# Substitutions in a minibinder against a bacterial GGDEF domain-containing protein

A tyrosine on a β-strand, offering both an aromatic face and a hydroxyl, marked the binding site on the target, a bacterial GGDEF domain-containing protein. An 89-residue minibinder was modelled against this strand and the neighbouring helices. Nothing here was measured: all structures and outcomes were computed.

Target sequence: MAKIIPLEYLETVVEHSISNMKRIKKELALAEVIESVHFISLAILNINLNTKEYADDFTKTIGGVLRDSDIICAKNGFIYLFLPGTNFEGVMDIMNDFKEFYDGIFDYVVAAYLLSDIKNTARILPDLRKLASDKGWKV

Starting binder sequence: MKELVYSFLNSVEKYKDSGALAGPIDTEDDGIRLIIYAFENEDGELMLKGKVTVNGETEVIIMEVDLDEKDEAVEEFVEAYEEIVEELQ

This is the structural model for those sequences.
Amino acid sequence: MAKIIPLEYLETVVEHSISNMKRIKKELALAEVIESVHFISLAILNINLNTKEYADDFTKTIGGVLRDSDIICAKNGFIYLFLPGTNFEGVMDIMNDFKEFYDGIFDYVVAAYLLSDIKNTARILPDLRKLASDKGWKV
Amino acid sequence: MKELVYSFLNSVEKYKDSGALAGPIDTEDDGIRLIIYAFENEDGELMLKGKVTVNGETEVIIMEVDLDEKDEAVEEFVEAYEEIVEELQ
Repeated sequence: MAKIIPLEYLETVVEHSISNMKRIKKELALAEVIESVHFISLAILNINLNTKEYADDFTKTIGGVLRDSDIICAKNGFIYLFLPGTNFEGVMDIMNDFKEFYDGIFDYVVAAYLLSDIKNTARILPDLRKLASDKGWKV
Repeated sequence: MKELVYSFLNSVEKYKDSGALAGPIDTEDDGIRLIIYAFENEDGELMLKGKVTVNGETEVIIMEVDLDEKDEAVEEFVEAYEEIVEELQ
């Protein structure tokens, strides 16, 4: 089950998680064959077109189908996901699953990273929010 | 369609400098669901993937993309998209 945390802590959790993943990759010699240490993904889901009841139910439900290492932040009808160890195709599979069991309406944006390509961790959340802003969302 | 794919490629180019592969397009119109996203293959080449679903059947478009030749990439994607829609409808 994913952890639901306040949005103000997300940046720190993302930075900490990246540091841990890089340390594991460096120390475990075999990390090259373990896909989960190479990728992170983040997403913002817009669920503002739903009633509060449907939105609250969805937030709790997705926590139950995500991994213990996954992070959910919910604020103002937006759900932020941090998915360490998940690449872009993995996120798309997750979103398709959400579409199958959620009767409400949501749209989403995704930013996926190969861990070694991350040049500045401080840009991760601003860039994700920019993707949302380009769709007209006030995140 | 051409404007949508072109705009998507501009967005991909914009975020690639920070190491992000950003997206997707995920739309549904007239019973046709279209998902477009970008990824890098094992050789580090930029790829465009499209998933087109019509009447519950999905076909996939995968092509290499040169961001310096976006018009050619857009034309290739749209041609493949139109062929799939014609075949599956």

The binder's loop ran along the target strand bearing Tyr108, forming backbone hydrogen bonds with target Val110 and Ala112. Its first helix met target Leu131, and its sheet faced target Phe88 and Met92. Each mutant was built on, and compared with, the best design so far, called the incumbent.

## Y37Q

Binder Tyr37, on the second strand, packed against target Phe88, Glu89 and Met92 and hydrogen-bonded to Glu89. The Y37Q substitution reduced predicted affinity and was discarded. No reliable binding pose emerged. Glutamine can still form hydrogen bonds, so the missing ring, suited to covering phenylalanine and methionine, was the likelier cause.

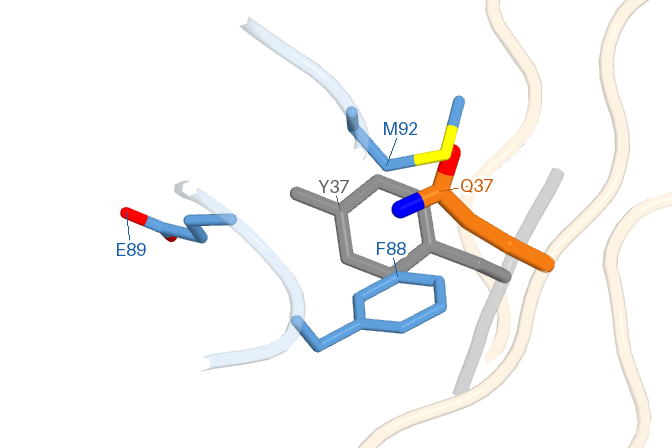
Y37Q beside target Phe88, Glu89 and Met92, with the old side chain gray, the new one orange and target residues blue. Only one of the repeated predictions is pictured each time, with dashes for its possible hydrogen bonds; the text follows the consensus of the predictions, so the two can differ.

## P24H

Binder Pro24, in the loop, rested on target Phe88, Met92, Tyr108, Val109 and Val110. The P24H variant was a stronger predicted binder and became the incumbent. His24 packed against Phe88, Tyr108 and Val109 and hydrogen-bonded to the Tyr108 backbone. Binder Ala22 reached target Ala111, and binder Asp26 formed a salt bridge with target Lys99. These gains apparently outweighed the loss of binder Gly23's backbone bond to Val110 and the approach of binder Arg33 to the like-charged Lys99.

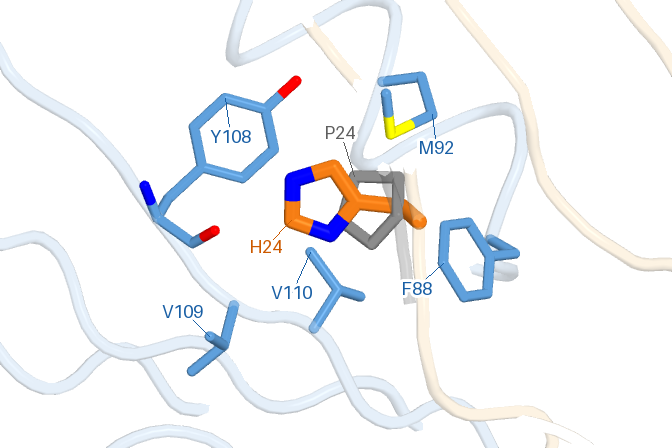
P24H with target Phe88, Met92, Tyr108, Val109 and Val110.

## Y15A

Binder Tyr15, on the first helix, lay against target Asp127, Lys130 and Leu131, hydrogen-bonding to Asp134 and the Leu131 backbone. With Y15A swapped in, the binder ended up far weaker in the prediction, and Tyr15 was retained. The complex could not be modelled with confidence, probably because a methyl group replaces neither the ring's packing nor the hydroxyl's bonding.

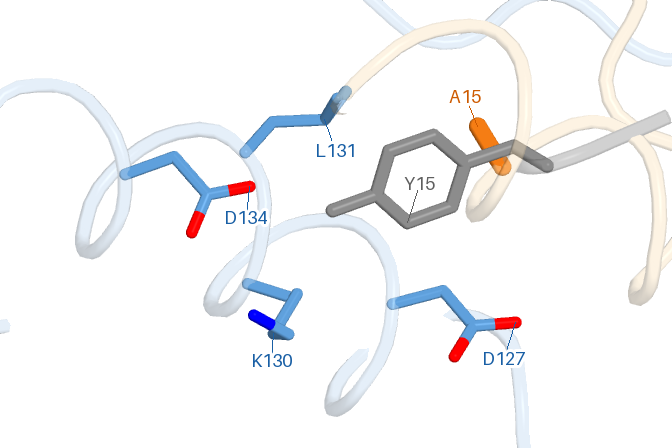
Y15A with target Asp127, Lys130, Leu131 and Asp134.

## S11K

Binder Ser11, a helical turn before Tyr15, only grazed target Leu131. The S11K variant's predicted affinity stayed about level with the incumbent's, and it was not adopted. Lys11 packed on Leu131, presumably through its aliphatic stem, but that contact brought no evident benefit.

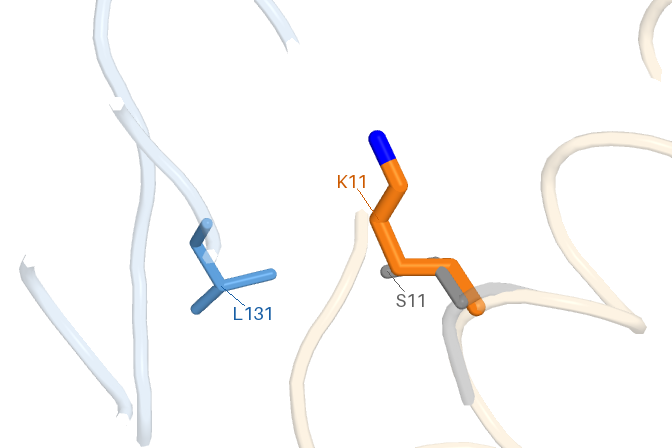
S11K beside target Leu131.

## S18T+A20S+A38V

In the binder's loop, Ser18 hydrogen-bonded to target Asp127 and Ala20 packed on target Tyr113, while Ala38 on the second strand brushed target Phe88. In the S18T+A20S+A38V variant, the modelled association was much weaker than in the incumbent, which stood. No dependable pose was found. Added branching or a hydroxyl at a nonpolar contact may have interfered, but the substitutions could not be separated.

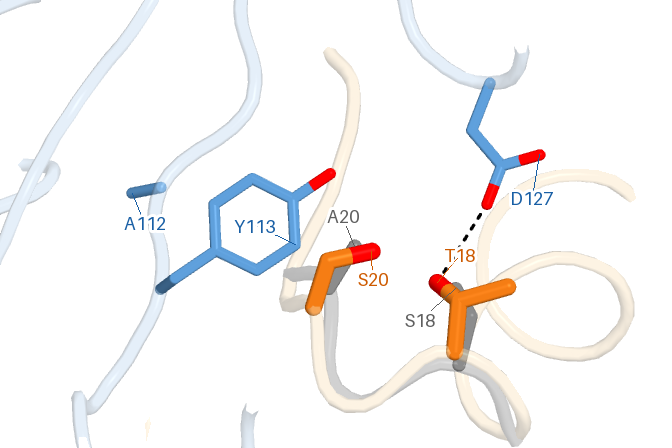
S18T and A20S with target Ala112, Tyr113 and Asp127.

## S11K+S18N

Binder Ser11 lay at the edge of target Leu131, and binder Ser18 hydrogen-bonded to target Asp127. The S11K+S18N variant's predicted binding far outperformed the incumbent's, and both substitutions were carried forward.

Lys11 again packed on Leu131. Asn18 hydrogen-bonded to the backbone of target Lys119 and Asn120 and packed against Asn120 and Arg123. Binder Asp17 gained a salt bridge with Arg123, binder Gly23 recovered its bond to target Val110, and binder His24 shifted from target Val109 to Val110. Binder Lys14 no longer sat close to the like-charged target Lys130. Because S11K alone had been neutral, the gain probably came from the Asn18 amide engaging the target loop, although cooperation with Lys11 remained possible.

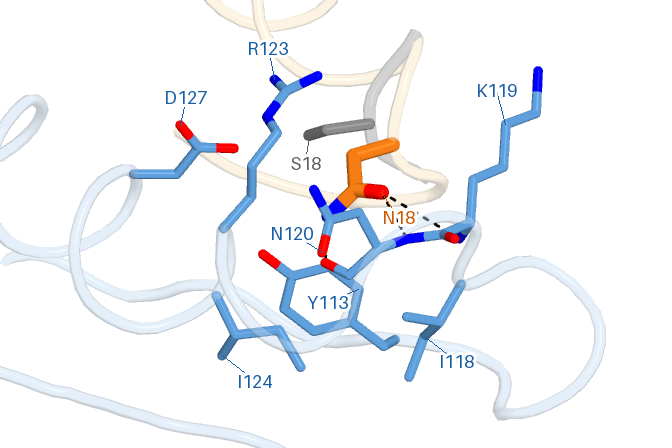
S18N with target Tyr113, Ile118, Lys119, Asn120, Arg123, Ile124 and Asp127.

## E40P+V60T+A73I

Binder Glu40, on the second strand, sat near the like-charged target Asp117. Binder Val60 (fourth strand) and Ala73 (second helix) made no consistent target contact. The E40P+V60T+A73I substitutions enhanced predicted affinity, and this mutant became the incumbent. Pro40 packed on target Phe39, while Thr60 and Ile73 stayed off the interface. Trading repulsion for nonpolar contact was a plausible explanation, but effects of the other two on the binder's fold could not be excluded.

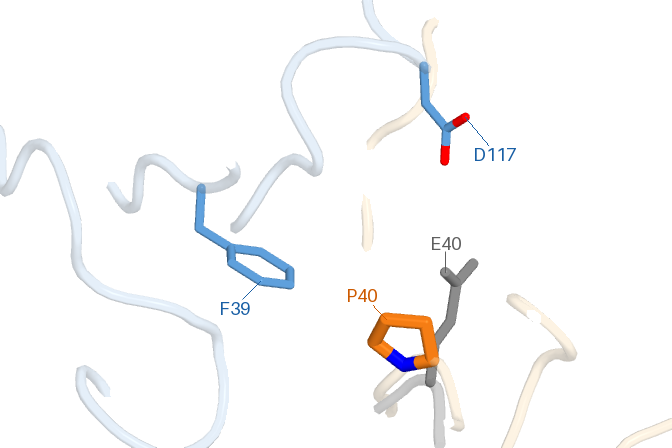
E40P with target Phe39 and Asp117.

## G19F+I35K

Binder Gly19, in the loop, lightly touched target Ala112, Tyr113 and Asp117, and binder Ile35, on the second strand, skimmed target Met92. The G19F+I35K variant was predicted to be a far weaker binder and was dropped. Its placement on the target was uncertain. Phenylalanine may have crowded the loop or restricted its backbone, or lysine may have suited the methionine poorly.

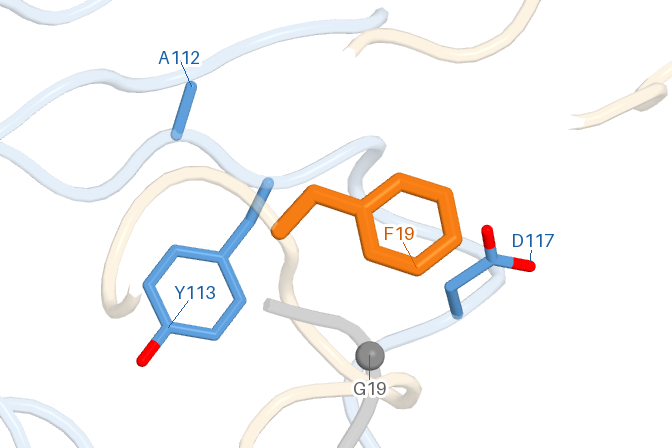
G19F, superposed on the incumbent's pose, with target Ala112, Tyr113 and Asp117.

## D26F

Binder Asp26, on the first strand, formed a salt bridge with target Lys99 and both packed against and hydrogen-bonded to target Tyr108. Swapping in D26F left a much weaker predicted binder, so Asp26 stayed. No convincing pose remained. A phenyl ring could in principle stack on tyrosine, but the result suggested that the carboxylate's polar interactions mattered more.

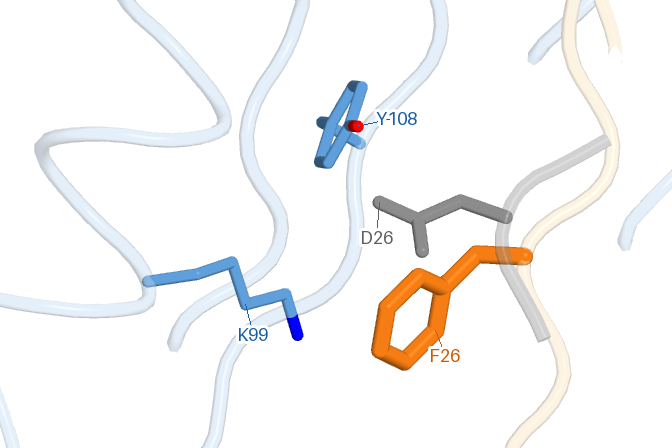
D26F with target Lys99 and Tyr108.

## Y15M

In this incumbent, binder Tyr15 still packed on target Asp127, Lys130 and Leu131 and bonded to the Leu131 backbone. The Y15M variant's predicted affinity sank far below the incumbent's, and it was set aside. With no well-defined complex, hydrophobic length alone seemed insufficient: methionine lacks tyrosine's flat, rigid ring and its hydroxyl.

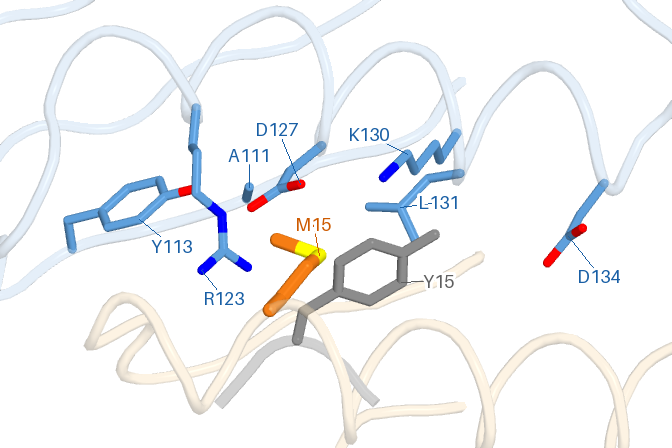
Y15M with target Ala111, Tyr113, Arg123, Asp127, Lys130, Leu131 and Asp134.

## H24W+K49F

Binder His24 now rested on target Met92, Tyr108 and Val110, and binder Lys49, on the third strand, paired with target Glu89. In the H24W+K49F variant, the computed interaction was far weaker, and neither substitution was kept. The pose was unresolved. Tryptophan may have been too large beside the target strand, and phenylalanine could not preserve the salt bridge; either might have sufficed.

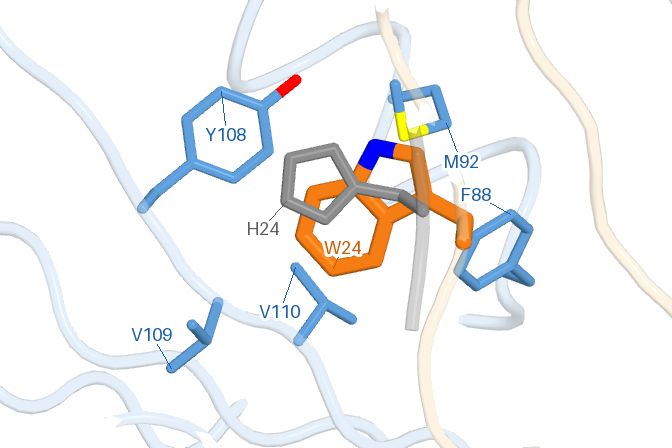
H24W with target Phe88, Met92, Tyr108, Val109 and Val110.

## L21M+Y37L+F39R

Binder Leu21, in the loop, packed on target Phe88 and shared a backbone hydrogen bond with target Ala112. Binder Tyr37 covered target Phe88, Glu89 and Met92, whereas the binder's own Phe39, on the same strand, had no stable target contact. The L21M+Y37L+F39R variant greatly underperformed the incumbent in predicted binding and was rejected. It lacked a credible pose. Altering two partners of Phe88 may have disrupted the nonpolar patch, though Arg39 could also have unsettled the binder.

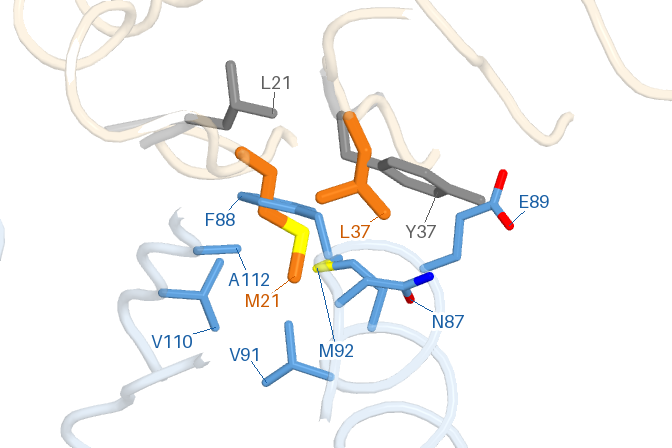
L21M and Y37L, superposed on the incumbent's pose, with target Asn87, Phe88, Glu89, Val91, Met92, Val110 and Ala112.

## Y15I+A22G

Binder Tyr15 and the loop residue Ala22 both packed on target Leu131, with Tyr15 also bonding to its backbone and touching target Asp127 and Lys130. The Y15I+A22G substitutions sharply reduced predicted affinity and were discarded. No trustworthy pose was obtained. Losing the tyrosine could have explained this, as in the single mutants, but glycine also removed a packing methyl and may have loosened the loop.

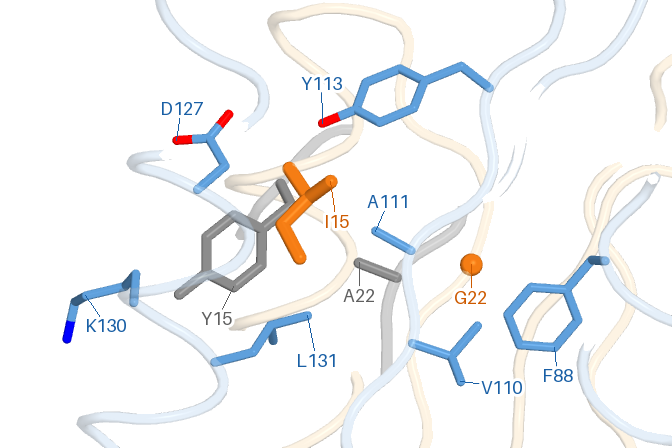
Y15I and A22G with target Phe88, Val110, Ala111, Tyr113, Asp127, Lys130 and Leu131.

## D17A+A20S+L21M

Along the binder's loop, Asp17 paired with target Arg123, Ala20 packed on target Tyr113, and Leu21 contacted target Phe88 and the Ala112 backbone. The D17A+A20S+L21M variant was a much weaker binder in the model, leaving the incumbent in place. It did not dock reliably. Alanine could not keep the salt bridge, and both neighbouring nonpolar contacts were altered. A20S and L21M had each appeared in another weakened mutant, but never alone.

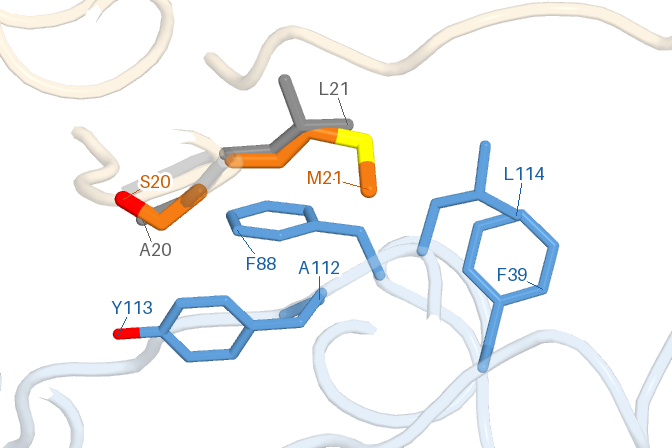
L21M and A20S with target Phe39, Phe88, Ala112, Tyr113 and Leu114.

## L21W+H24V+Y37I

Binder Leu21 and Tyr37 shared target Phe88, while binder His24 and Tyr37 shared target Met92. Once L21W+H24V+Y37I was swapped in, predicted binding ended up far weaker, and the mutant was abandoned. No clear pose was recovered. All three replacements were hydrophobic, suggesting that this patch required particular shapes, although no single substitution could be blamed.

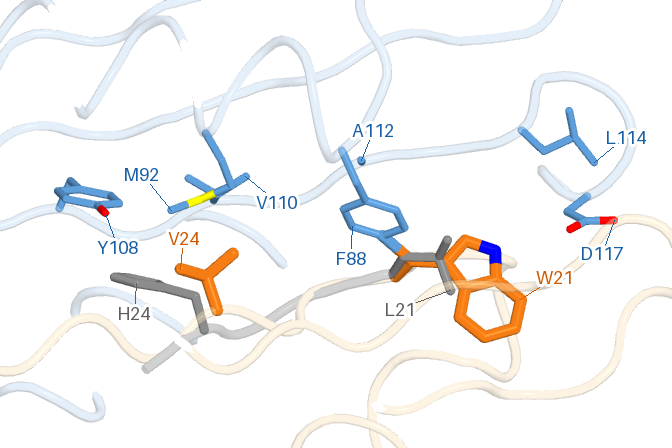
L21W and H24V with target Phe88, Met92, Tyr108, Val110, Ala112, Leu114 and Asp117.

## D26R+K49H

Binder Asp26 engaged target Lys99 and Tyr108, and binder Lys49 formed a salt bridge with target Glu89. The D26R+K49H variant's predicted affinity fell far below that of the incumbent, which was retained. The binding mode was indeterminate. Arginine would bring positive charge toward Lys99, and the shorter, mostly neutral histidine would pair poorly with Glu89, so both may have contributed.

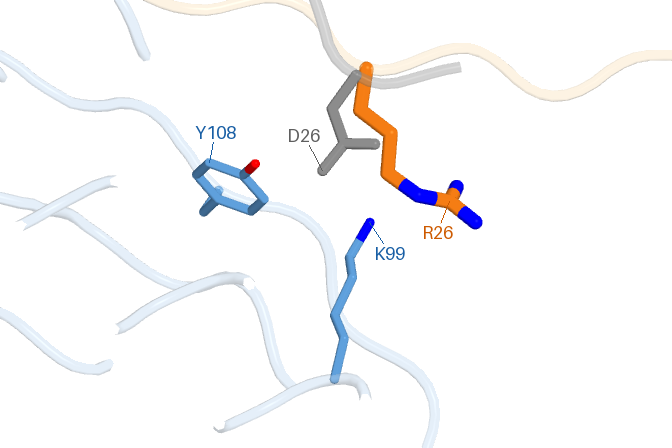
D26R, superposed on the incumbent's pose, with target Lys99 and Tyr108.

## Y15W+A38E

Binder Tyr15 spanned target Asp127, Lys130 and Leu131, bonding to the Leu131 backbone, while binder Ala38 just reached target Phe88. In the Y15W+A38E variant, the predicted interaction was much weaker, and both substitutions were dropped.

Trp15 packed only on Leu131, without the hydrogen bond, and Glu38 made no lasting contact. Binder His24 regained target Val109, but binder Lys11 left Leu131, binder Asp17 lost target Arg123, and binder Asn18 lost its bond to target Lys119. The larger indole may have displaced the helix and adjoining loop, though Glu38's share was unknown.

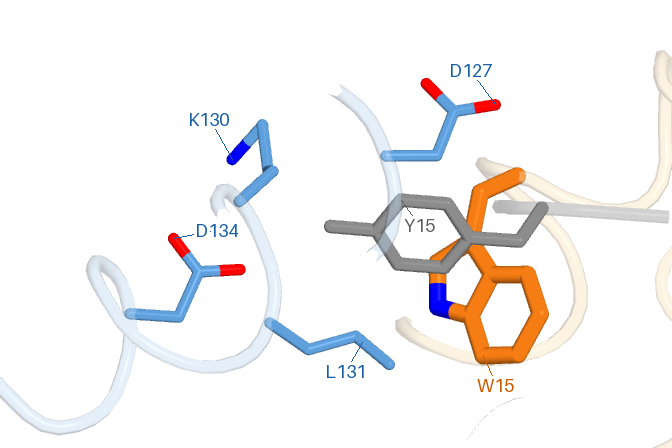
Y15W with target Asp127, Lys130, Leu131 and Asp134.

## K11I+A20W+A38I

Binder Lys11 packed on target Leu131, binder Ala20 lay against target Tyr113, and binder Ala38 grazed target Phe88. The K11I+A20W+A38I variant's modelled binding fell far short of the incumbent's, and it was not kept. No pose could be assigned with confidence. Tryptophan may have wedged the loop away from the target strand, but the two isoleucines were not tested separately.

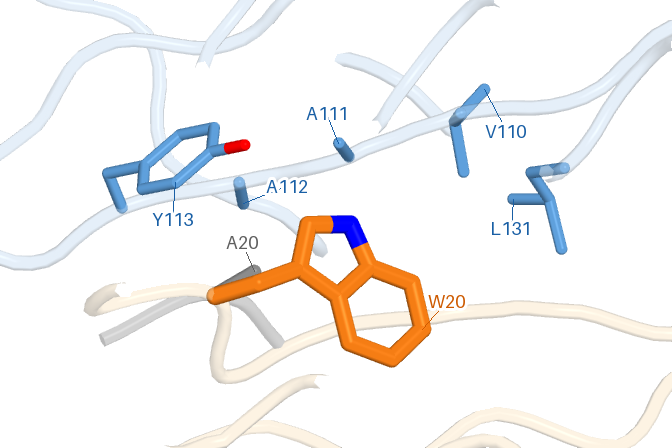
A20W with target Val110, Ala111, Ala112, Tyr113 and Leu131.

## The final design

The best design carried S11K+S18N+P24H+E40P+V60T+A73I. Its interface was modelled with confidence, and its predicted binding was far stronger than that of the starting design.

Final binder sequence: MKELVYSFLNKVEKYKDNGALAGHIDTEDDGIRLIIYAFPNEDGELMLKGKVTVNGETETIIMEVDLDEKDEIVEEFVEAYEEIVEELQ

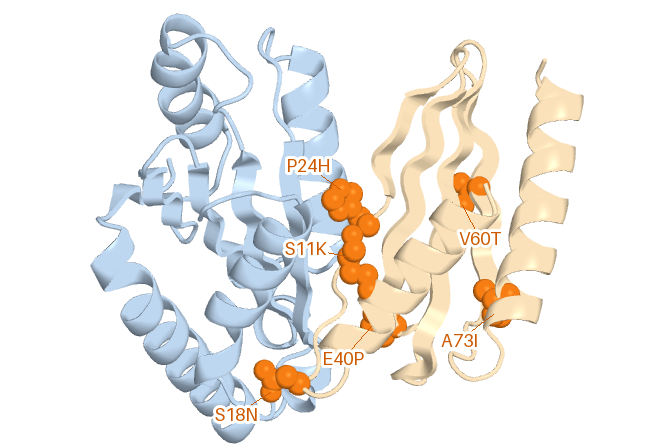
The final complex, with the target pale blue, the binder pale orange and side chains that differ from the start as orange spheres.

## What the predictions favored

The predictions favored a binder loop bonded along the backbone of target Val110 and Ala112, with a tyrosine on either side. Binder Tyr15 supplied a ring and hydroxyl at target Leu131, and every mutant replacing it fared far worse. Binder Tyr37 covered target Phe88 and Met92, where glutamine was a poorer substitute.

Within the loop, histidine was preferred to proline at binder position 24, beside target Tyr108. Asparagine at position 18, bonding to the backbone of target Lys119 and Asn120, accompanied the largest predicted gain. Binder Asp26 suited target Lys99 and Tyr108. The best design also paired binder Lys14, Asp17 and Lys49 with target Asp134, Arg123 and Glu89, respectively, and had proline in place of an acid near target Asp117, although none of these features was tested alone.

The predictions disfavored replacing either tyrosine or the Asp26 carboxylate. On the less certain evidence of combined substitutions, they also argued against bulky aromatics at binder positions 19, 20, 21 and 24, and against breaking the salt bridges at positions 17 and 49.